# Mutating a minibinder against an Rv3235 family protein

The target is an Rv3235 family protein from Nocardiopsis.

Target sequence: MPRPHPPRRPSAIRHHRIQGAWSPRQVARLAQLTAEVLAGERTPVQVEPLLEPRPYSMLCRRAGAFRERTRPRVLRTWVHPQGPSVAEVAALIGCGRRRRVLAFRLARKDGMWVCTDLETDVGKS

Starting binder: MSEELRAGANFLKENAMIAFGSKKFVQLNKLMGEDLGFTNEKLFEKFLKYAEKFYESSSEKEKEKLEKKIDKVLEKLIKEVEAQ

Folding the sequences together gives this model.
């Protein structure tokens, strides 16, 4: 069980969004964790509870696809709410000298936010 | 306001130039344009066309020219929002 941490306010994450039922901190966390899997810094199973099977399978196939030695950093997120239970998200990721992008869809299911669709700029060629 | 708008436009630019190749990224770019107040459909479609060409190009010289065209179109869109 992870140790609780004091809340941190990631001010760079909120400057382009309309308030809704989602948490900016949760969005940034999902983007960071999936970026870590893509960079090979985190095993996919550690993030499985956060994704539906289809996006999870895609993430597994592309684990390590960033191929950078540097830990990835979420630089910025953009959240477009589509009502209280769905959001479309874009995330810009710094990975070494490269910039990468993630797109994901979040849906609220059984009181939790889960990723129902995930796409990235790598592993498609 | 103006600083936030420009930071948002730069985010949209980078997203579109890095990942134009799927329906999901095209949808997100359009949603971001709406969120920024980019209501001039002709200018926004021009931005999308240049970003698509940038994404598809394998020529660094062509990419440099396209980025300049993208910057010009985005500046016009930003100026329209600032004028409202």
């Amino acid at each position: 069980m992870p140790r609780p941490h004091p809340p941190r306010r990631p001010s760079a994450i909120r400057h382009h969004r309309i308030q809704g039922a989602w948490s900016p901190r949760q969005v940034a966390r999902l983007a960071q964790l999936t970026a870590e899997v893509l960079a090979g810094e985190r095993t996919p199973v550690q993030v499985e509870p956060l994704l539906e099977p289809r996006p999870y399978s895609m993430l597994c196939r592309r684990a390590g696809a960033f191929r950078e030695r540097t830990r990835p950093r979420v630089l910025r997120t953009w959240v477009h709410p589509q009502g209280p239970s769905v959001a479309e998200v874009a995330a810009l990721i710094g990975c070494g000298r490269r910039r990468r992008v993630l797109a994901f869809r979040l849906a609220r299911k059984d009181g939790m936010w889960v990723c129902t669709d995930l796409e990235t700029d790598v592993g498609k060629s | 306001m103006s600083e936030e708008l420009r930071a948002g436009a730069n985010f949209l630019k980078e997203n579109a130039m890095i990942a134009f190749g799927s329906k999901k990224f095209v949808q997100l770019n359009k949603l971001m344009g709406e969120d920024l107040g980019f209501t001039n459909e002709k200018l926004f479609e021009k931005f999308l066309k240049y970003a698509e060409k940038f994404y598809e190009s394998s020529s660094e010289k062509e990419k440099e020219k396209l980025e300049k065209k993208i910057d010009k179109v985005l500046e016009k869109l930003i100026k329209e929002v600032e004028a409202q």

All structures here are predicted, and each reported effect reflects a computed assessment of the interface rather than a measurement.

## Phenylalanine in place of Ile18

The binder's Ile18, in helix 1, rests against target Arg99, Val101 and Asp121. With phenylalanine there, predicted affinity falls sharply, and the candidate cannot be placed reliably on the target. The ring may be too bulky for this spot. The starting design remains the incumbent.

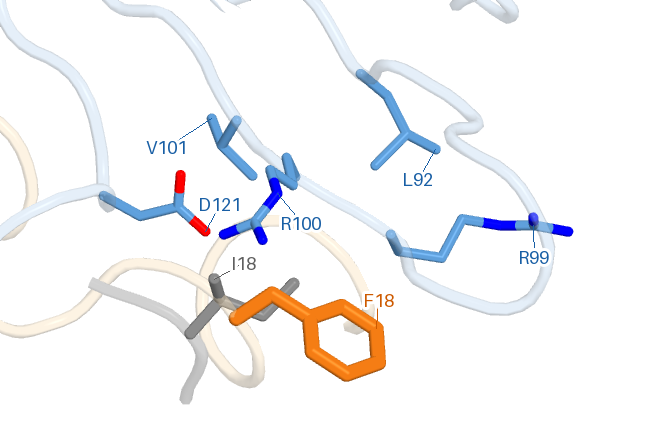
Phenylalanine in place of Ile18 near target Arg99, Val101 and Asp121, with the old side chain gray, the new one orange and target residues blue. The close-ups each come from a single predicted structure, whose polar contacts are dashed; a bond that most other predictions lack is treated as absent in the text.

## Histidine in place of Leu31

In helix 2, binder Leu31 touches target His80 and Glu88. The histidine candidate ranks about level with the incumbent, which stays. It keeps the His80 contact and drops Glu88, suggesting that this position need not be strictly hydrophobic.

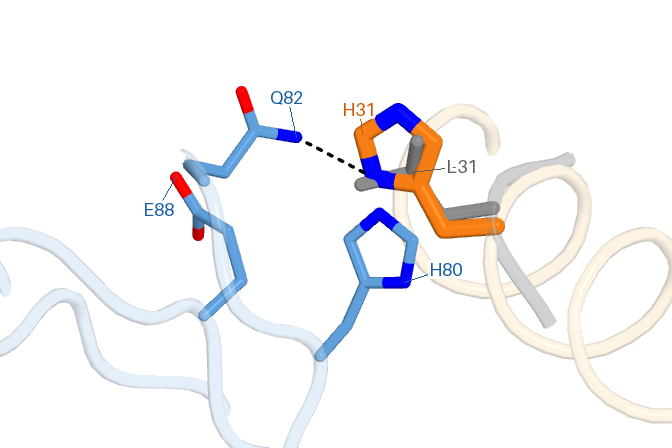
Histidine in place of Leu31, beside target His80, Gln82 and Glu88.

## Proline in place of Phe11

Binder Phe11 reaches from helix 1 across target Arg76, Trp78, Ala90 and Leu92. Proline makes a far poorer predicted binder, with no dependable docking arrangement, and is discarded. The mutation removes a broad nonpolar surface and probably also disrupts the helix, since proline cannot donate a backbone hydrogen bond.

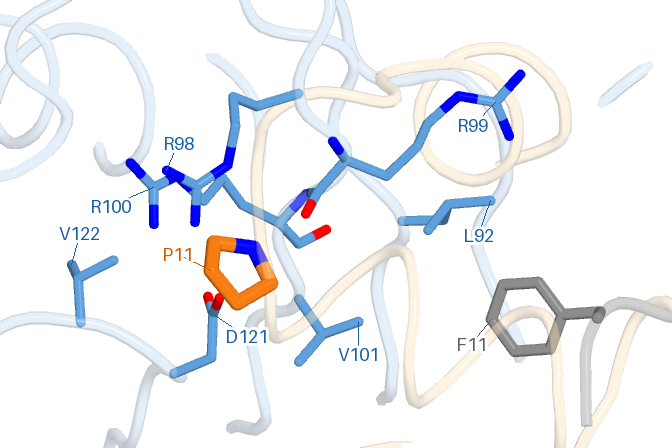
Proline in place of Phe11, overlaid on the earlier pose near target Leu92, Arg99 and Val101.

## Tyrosine in place of Phe25

Binder Phe25, in helix 2, lies against target Val101, Leu102, Ala103, Glu119 and Thr120. The tyrosine candidate ranks lower and is dropped. It gains hydrogen bonds to the backbone of Val101 and Glu119 but loses Leu102. Those bonds may not repay the cost of taking a hydroxyl out of water.

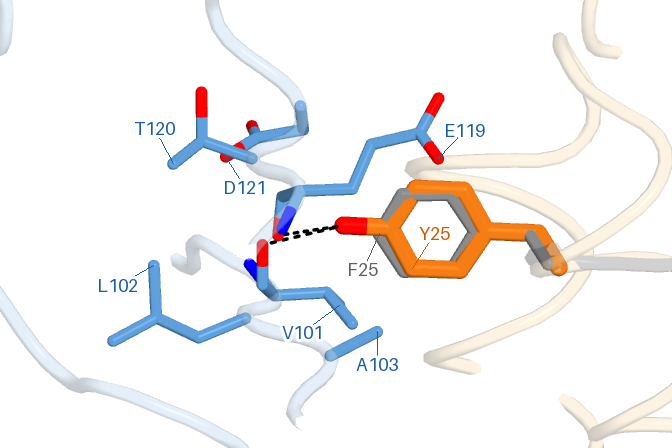
Tyrosine in place of Phe25, among target Val101, Leu102, Ala103, Glu119 and Thr120.

## Arginine in place of Met32

Further along helix 2, binder Met32 contacts target Trp78 and Ala90. Predicted affinity falls with arginine, so the incumbent stands. Arg32 still meets Trp78 but not Ala90, and binder Leu36 loses its own contact with Trp78. A charged group probably suits this nonpolar patch less well than methionine does.

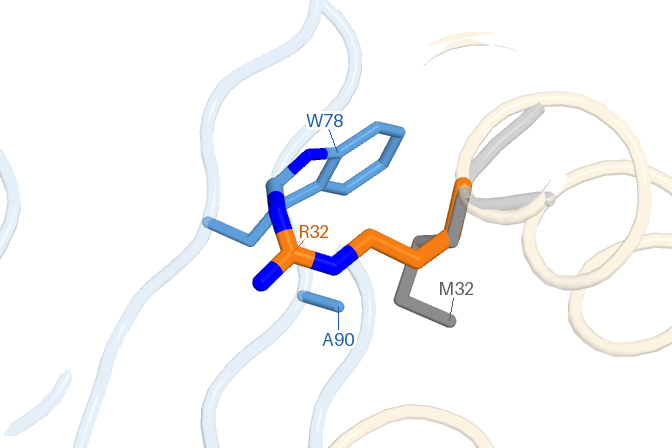
Arginine in place of Met32, next to target Trp78 and Ala90.

## Valine in place of Leu28

The binder's Leu28, also in helix 2, sits against target Glu88, Val89, Ala90 and Ala103. With valine, the candidate ranks higher and becomes the incumbent. Val28 trades those contacts for Trp78. Meanwhile, binder Phe11 gains target Thr77 and Ala91, and binder Ser22 reaches target Glu119, although binder Met32 and Leu36 give up some packing. A side chain that branches closer to the backbone may let the helices settle more favorably.

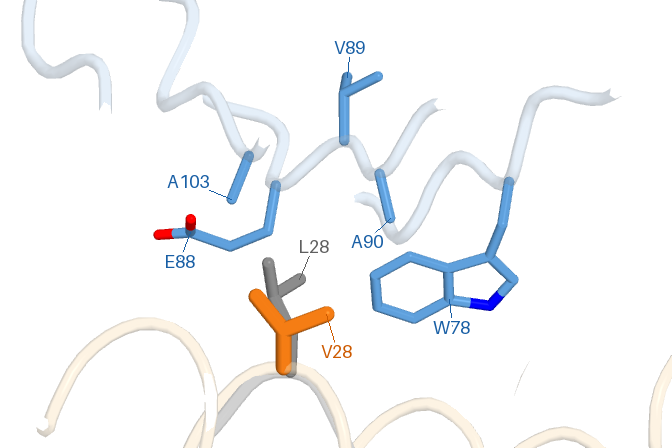
Valine in place of Leu28, with target Trp78, Glu88, Val89, Ala90 and Ala103.

## Isoleucine in place of Val28

The incumbent's Val28 touches target Trp78. Isoleucine leaves predicted affinity essentially unchanged, so valine is kept. Ile28 holds Trp78 and adds target Glu88. Because isoleucine is as large as leucine but branches like valine, shape seems to matter more here than size.

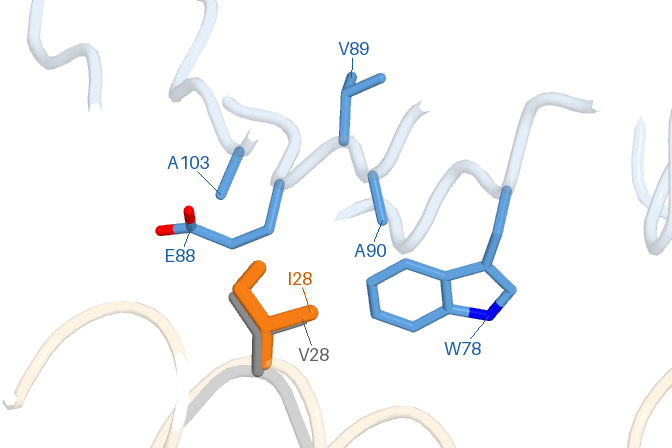
Isoleucine in place of Val28, near target Trp78, Glu88 and Ala90.

## Threonine in place of Ala7, glutamine in place of Phe11

In helix 1, binder Ala7 only grazes target Arg76, while Phe11 now covers target Arg76 through Trp78 and Ala90 through Leu92. This candidate ranks far worse, has no trustworthy pose and is set aside. Losing the aromatic ring is the likelier cause, in line with the proline result, but threonine's share cannot be separated.

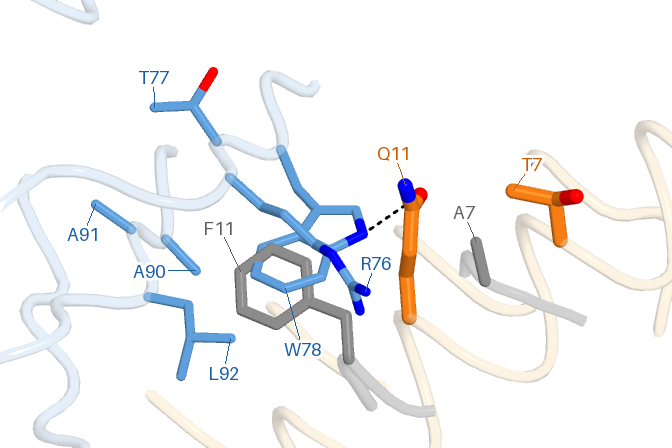
Threonine in place of Ala7 and glutamine in place of Phe11, facing target Arg76, Trp78, Ala90 and Leu92.

## Lysine in place of Met32

In the incumbent, binder Met32 leans on target Trp78. Lysine causes a steep fall in predicted affinity and leaves the binding arrangement uncertain, so methionine stays. As with arginine, a charge seems unwelcome on this patch, though the contacts do not explain the larger penalty.

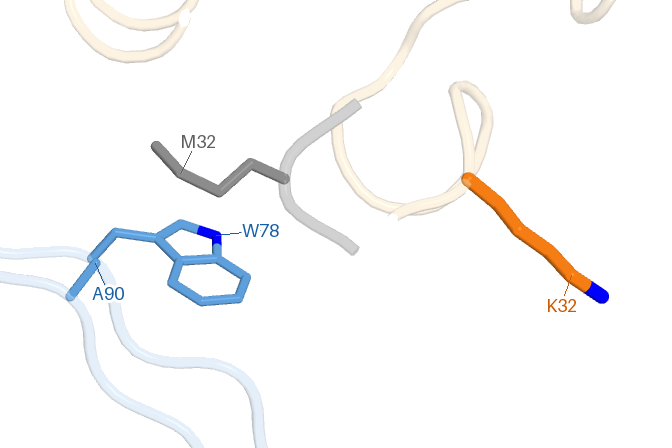
Lysine in place of Met32, overlaid on the earlier pose beside target Trp78 and Ala90.

## Asparagine in place of Asp35

Binder Asp35, in helix 2, packs against and hydrogen bonds to target Trp78 and His80. The asparagine candidate is a much poorer predicted binder and is rejected. Asn35 hardly reaches either residue. The two side chains are similar in size, so the charged carboxylate, a strong hydrogen bond acceptor, is probably what counts.

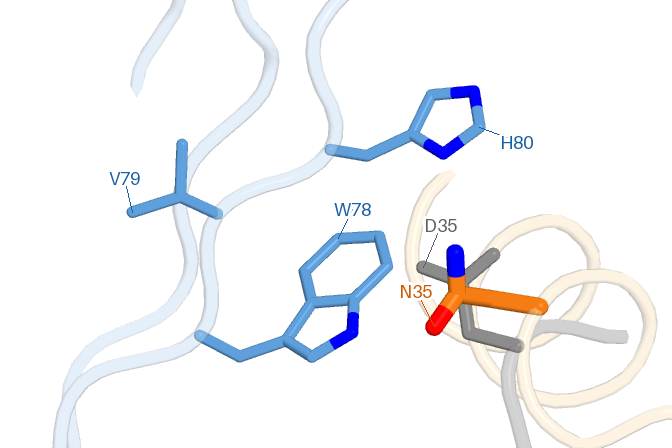
Asparagine in place of Asp35, alongside target Trp78, Val79 and His80.

## Glutamate in place of Gly8

Binder Gly8, in helix 1, makes only marginal contact with target Arg76. With glutamate, the candidate ranks worse, leaving the incumbent in place. Glu8 does form a salt bridge with Arg76, but binder Asp35 loses its packing against target Trp78. Making room for the new side chain may cost more than the charge pair returns.

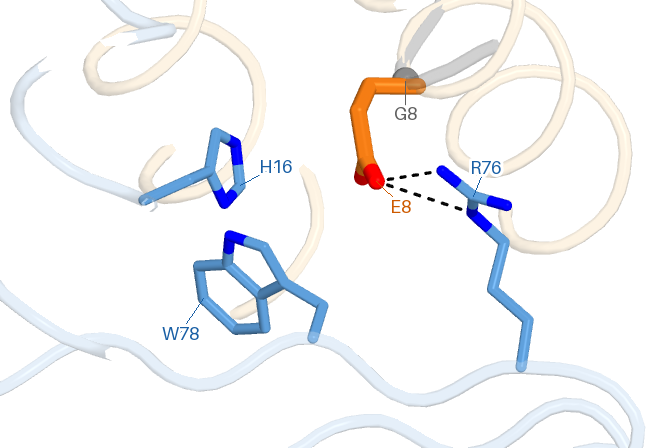
Glutamate in place of Gly8 near target His16, Arg76 and Trp78, with the old binder overlaid on the new pose.

## Arginine in place of Lys24

Binder Lys24, in helix 2, forms salt bridges with target Glu88 and Asp117 and touches Ala103, Phe104 and Glu119. Predicted affinity rises with arginine, making this the new incumbent.

Arg24 keeps both bridges and adds a backbone hydrogen bond with target Glu119, to which binder Ser22 now also hydrogen bonds. The gain comes despite the like charge of target Arg105 nearby and the loss of the bridge from binder Glu14 to target Arg99. Arginine's broad guanidinium group may engage this acidic cluster better than lysine's single amine.

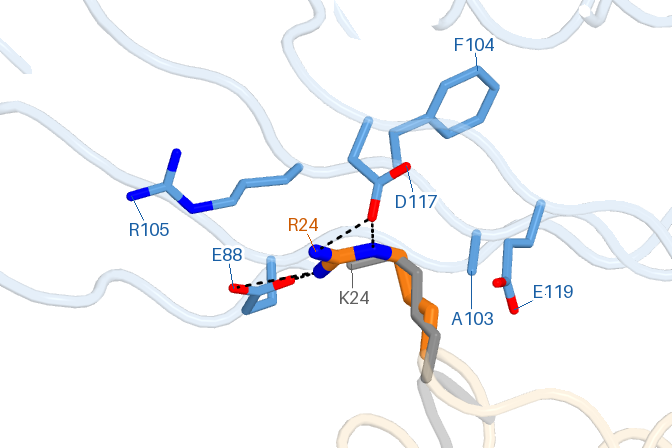
Arginine in place of Lys24, among target Glu88, Arg105, Asp117 and Glu119.

## Tyrosine in place of Arg24, asparagine in place of Gln27

Binder Arg24 bridges target Glu88 and Asp117, while Gln27, a turn along the helix, just brushes target Gln82 and Glu88. The candidate ranks far lower, and neither mutation is kept. Tyr24 hydrogen bonds to Glu88 and to the backbone of target Phe104 and Arg105, but both salt bridges are gone, and Asn27 has no lasting contact. The lost charge is the likely problem, though the mutations are not tested separately.

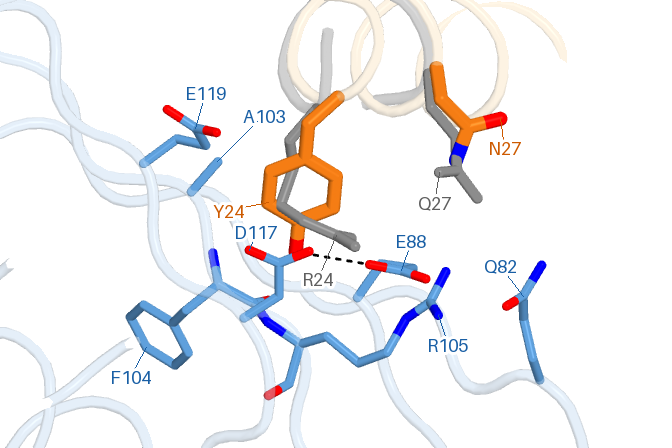
Tyrosine in place of Arg24 and asparagine in place of Gln27, near target Gln82, Glu88, Arg105 and Asp117.

## Phenylalanine in place of Asn15, lysine in place of Gln27

Binder Asn15, in helix 1, scarcely contacts target Ala90 and Val101, and Gln27 is similarly distant from target Gln82 and Glu88. Together the mutations give a better predicted binder, which takes over as the incumbent.

Phe15 packs against target Ala90, Ala91, Val101 and Leu102, and Lys27 forms a salt bridge with Glu88. The binder also shifts, bringing its Phe20 into a backbone hydrogen bond with target Lys124. Covering a nonpolar patch and pairing an acid are both plausible gains, but neither mutation can be credited alone.

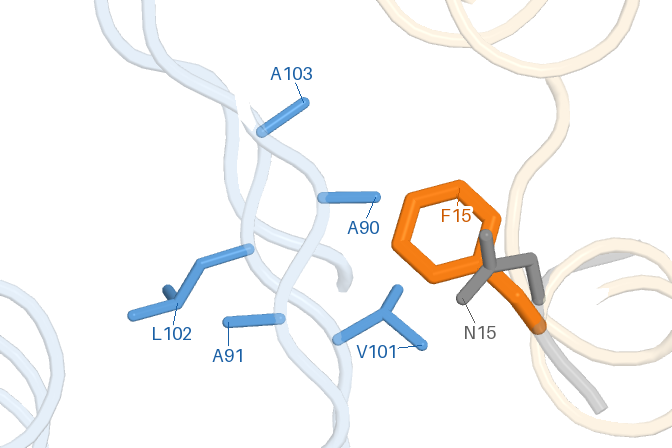
Phenylalanine in place of Asn15 near target Ala90, Ala91, Val101 and Leu102, with the old binder overlaid on the new pose.

## Aspartate in place of Glu4, tyrosine in place of Met32

Binder Glu4, early in helix 1, lightly touches target Arg8 and Arg9, while Met32 now contacts both Trp78 and Ala90 on the target. Predicted affinity falls a long way, so the incumbent holds. Asp4 makes no consistent contact, Tyr32 keeps only Trp78, and the bond between binder Phe20 and target Lys124 disappears. A rigid ring with a polar tip may fit less well than methionine, although aspartate could contribute to the drop.

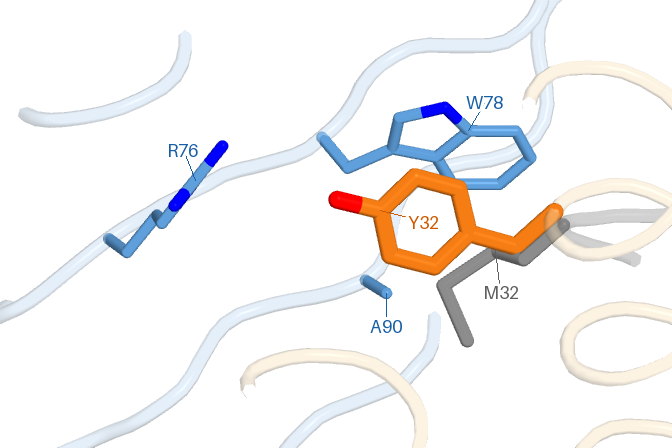
Tyrosine in place of Met32, with target Arg76, Trp78 and Ala90.

## Methionine in place of Phe20

Binder Phe20, in the loop between helices 1 and 2, makes a backbone hydrogen bond with target Lys124. The methionine candidate ranks about the same, and phenylalanine is retained. Met20 is left with only faint contact to Lys124, which suggests that neither the ring nor that bond contributes much.

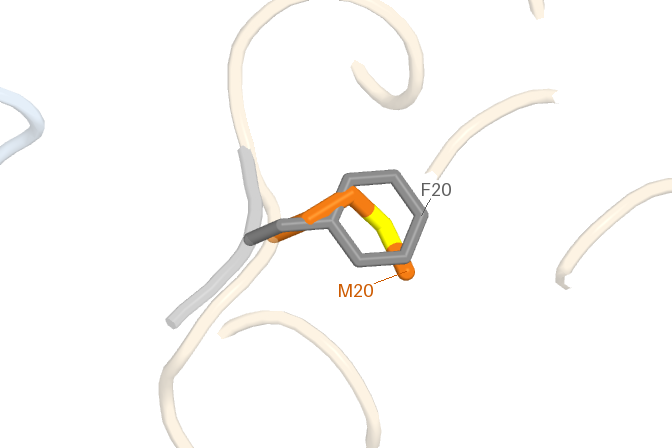
Methionine in place of Phe20, with no target residue close enough to be drawn.

## Leucine in place of Arg24, leucine in place of Lys27

Binder Arg24 pairs with target Glu88 and Asp117, and Lys27 also pairs with Glu88. With two leucines, the candidate ranks much worse, finds no convincing pose and is discarded. Leucine cannot form salt bridges, so the acidic cluster presumably goes unpartnered, though the loss cannot be divided between the positions.

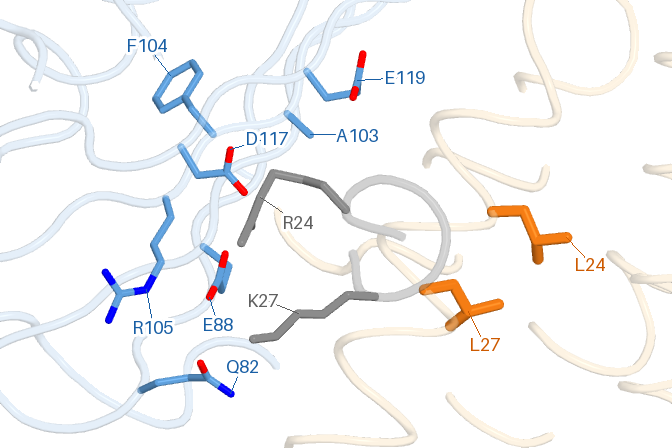
Leucine in place of both Arg24 and Lys27, overlaid on the earlier pose near target Glu88, Asp117 and Glu119.

## The resulting design

The best design carries phenylalanine in place of Asn15, arginine in place of Lys24, lysine in place of Gln27 and valine in place of Leu28. It ranks far higher than the starting binder, and its interface is predicted with confidence.

Final binder: MSEELRAGANFLKEFAMIAFGSKRFVKVNKLMGEDLGFTNEKLFEKFLKYAEKFYESSSEKEKEKLEKKIDKVLEKLIKEVEAQ

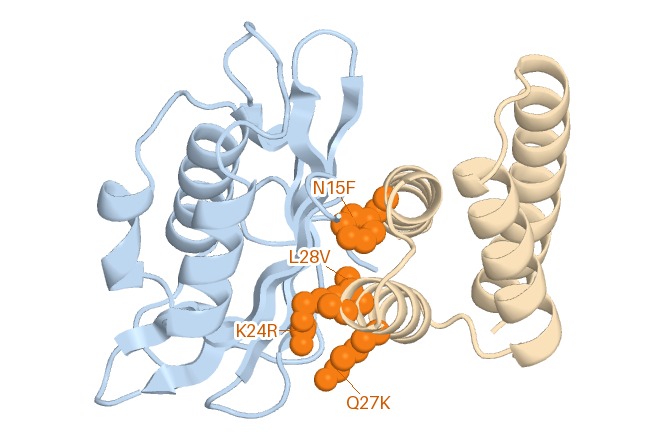
The whole final complex, with the target pale blue, the binder pale orange and side chains that differ from the start as orange spheres.

## What this target wants from a binder

The predictions favor nonpolar cover over the target's strands around Trp78, Ala90, Leu92 and Val101. On the binder, that means phenylalanine at 11 and 25, isoleucine at 18, valine or isoleucine at 28 and methionine at 32. Phenylalanine at 15 is favored too, though only tested together with lysine at 27.

They also favor specific polar partners: arginine at binder position 24 for target Glu88 and Asp117, possibly helped by Lys27, and aspartate at 35 for target Trp78 and His80. Binder positions 20 and 31 each tolerate the substitution tried.

The predictions argue against proline at binder position 11, an aromatic ring at 18, a hydroxyl on the ring at 25, positive charge at 32, and probably an uncharged residue at 24. An extra polar bond is no guarantee either: Glu8 and Tyr25 both add such bonds, and predicted affinity falls each time.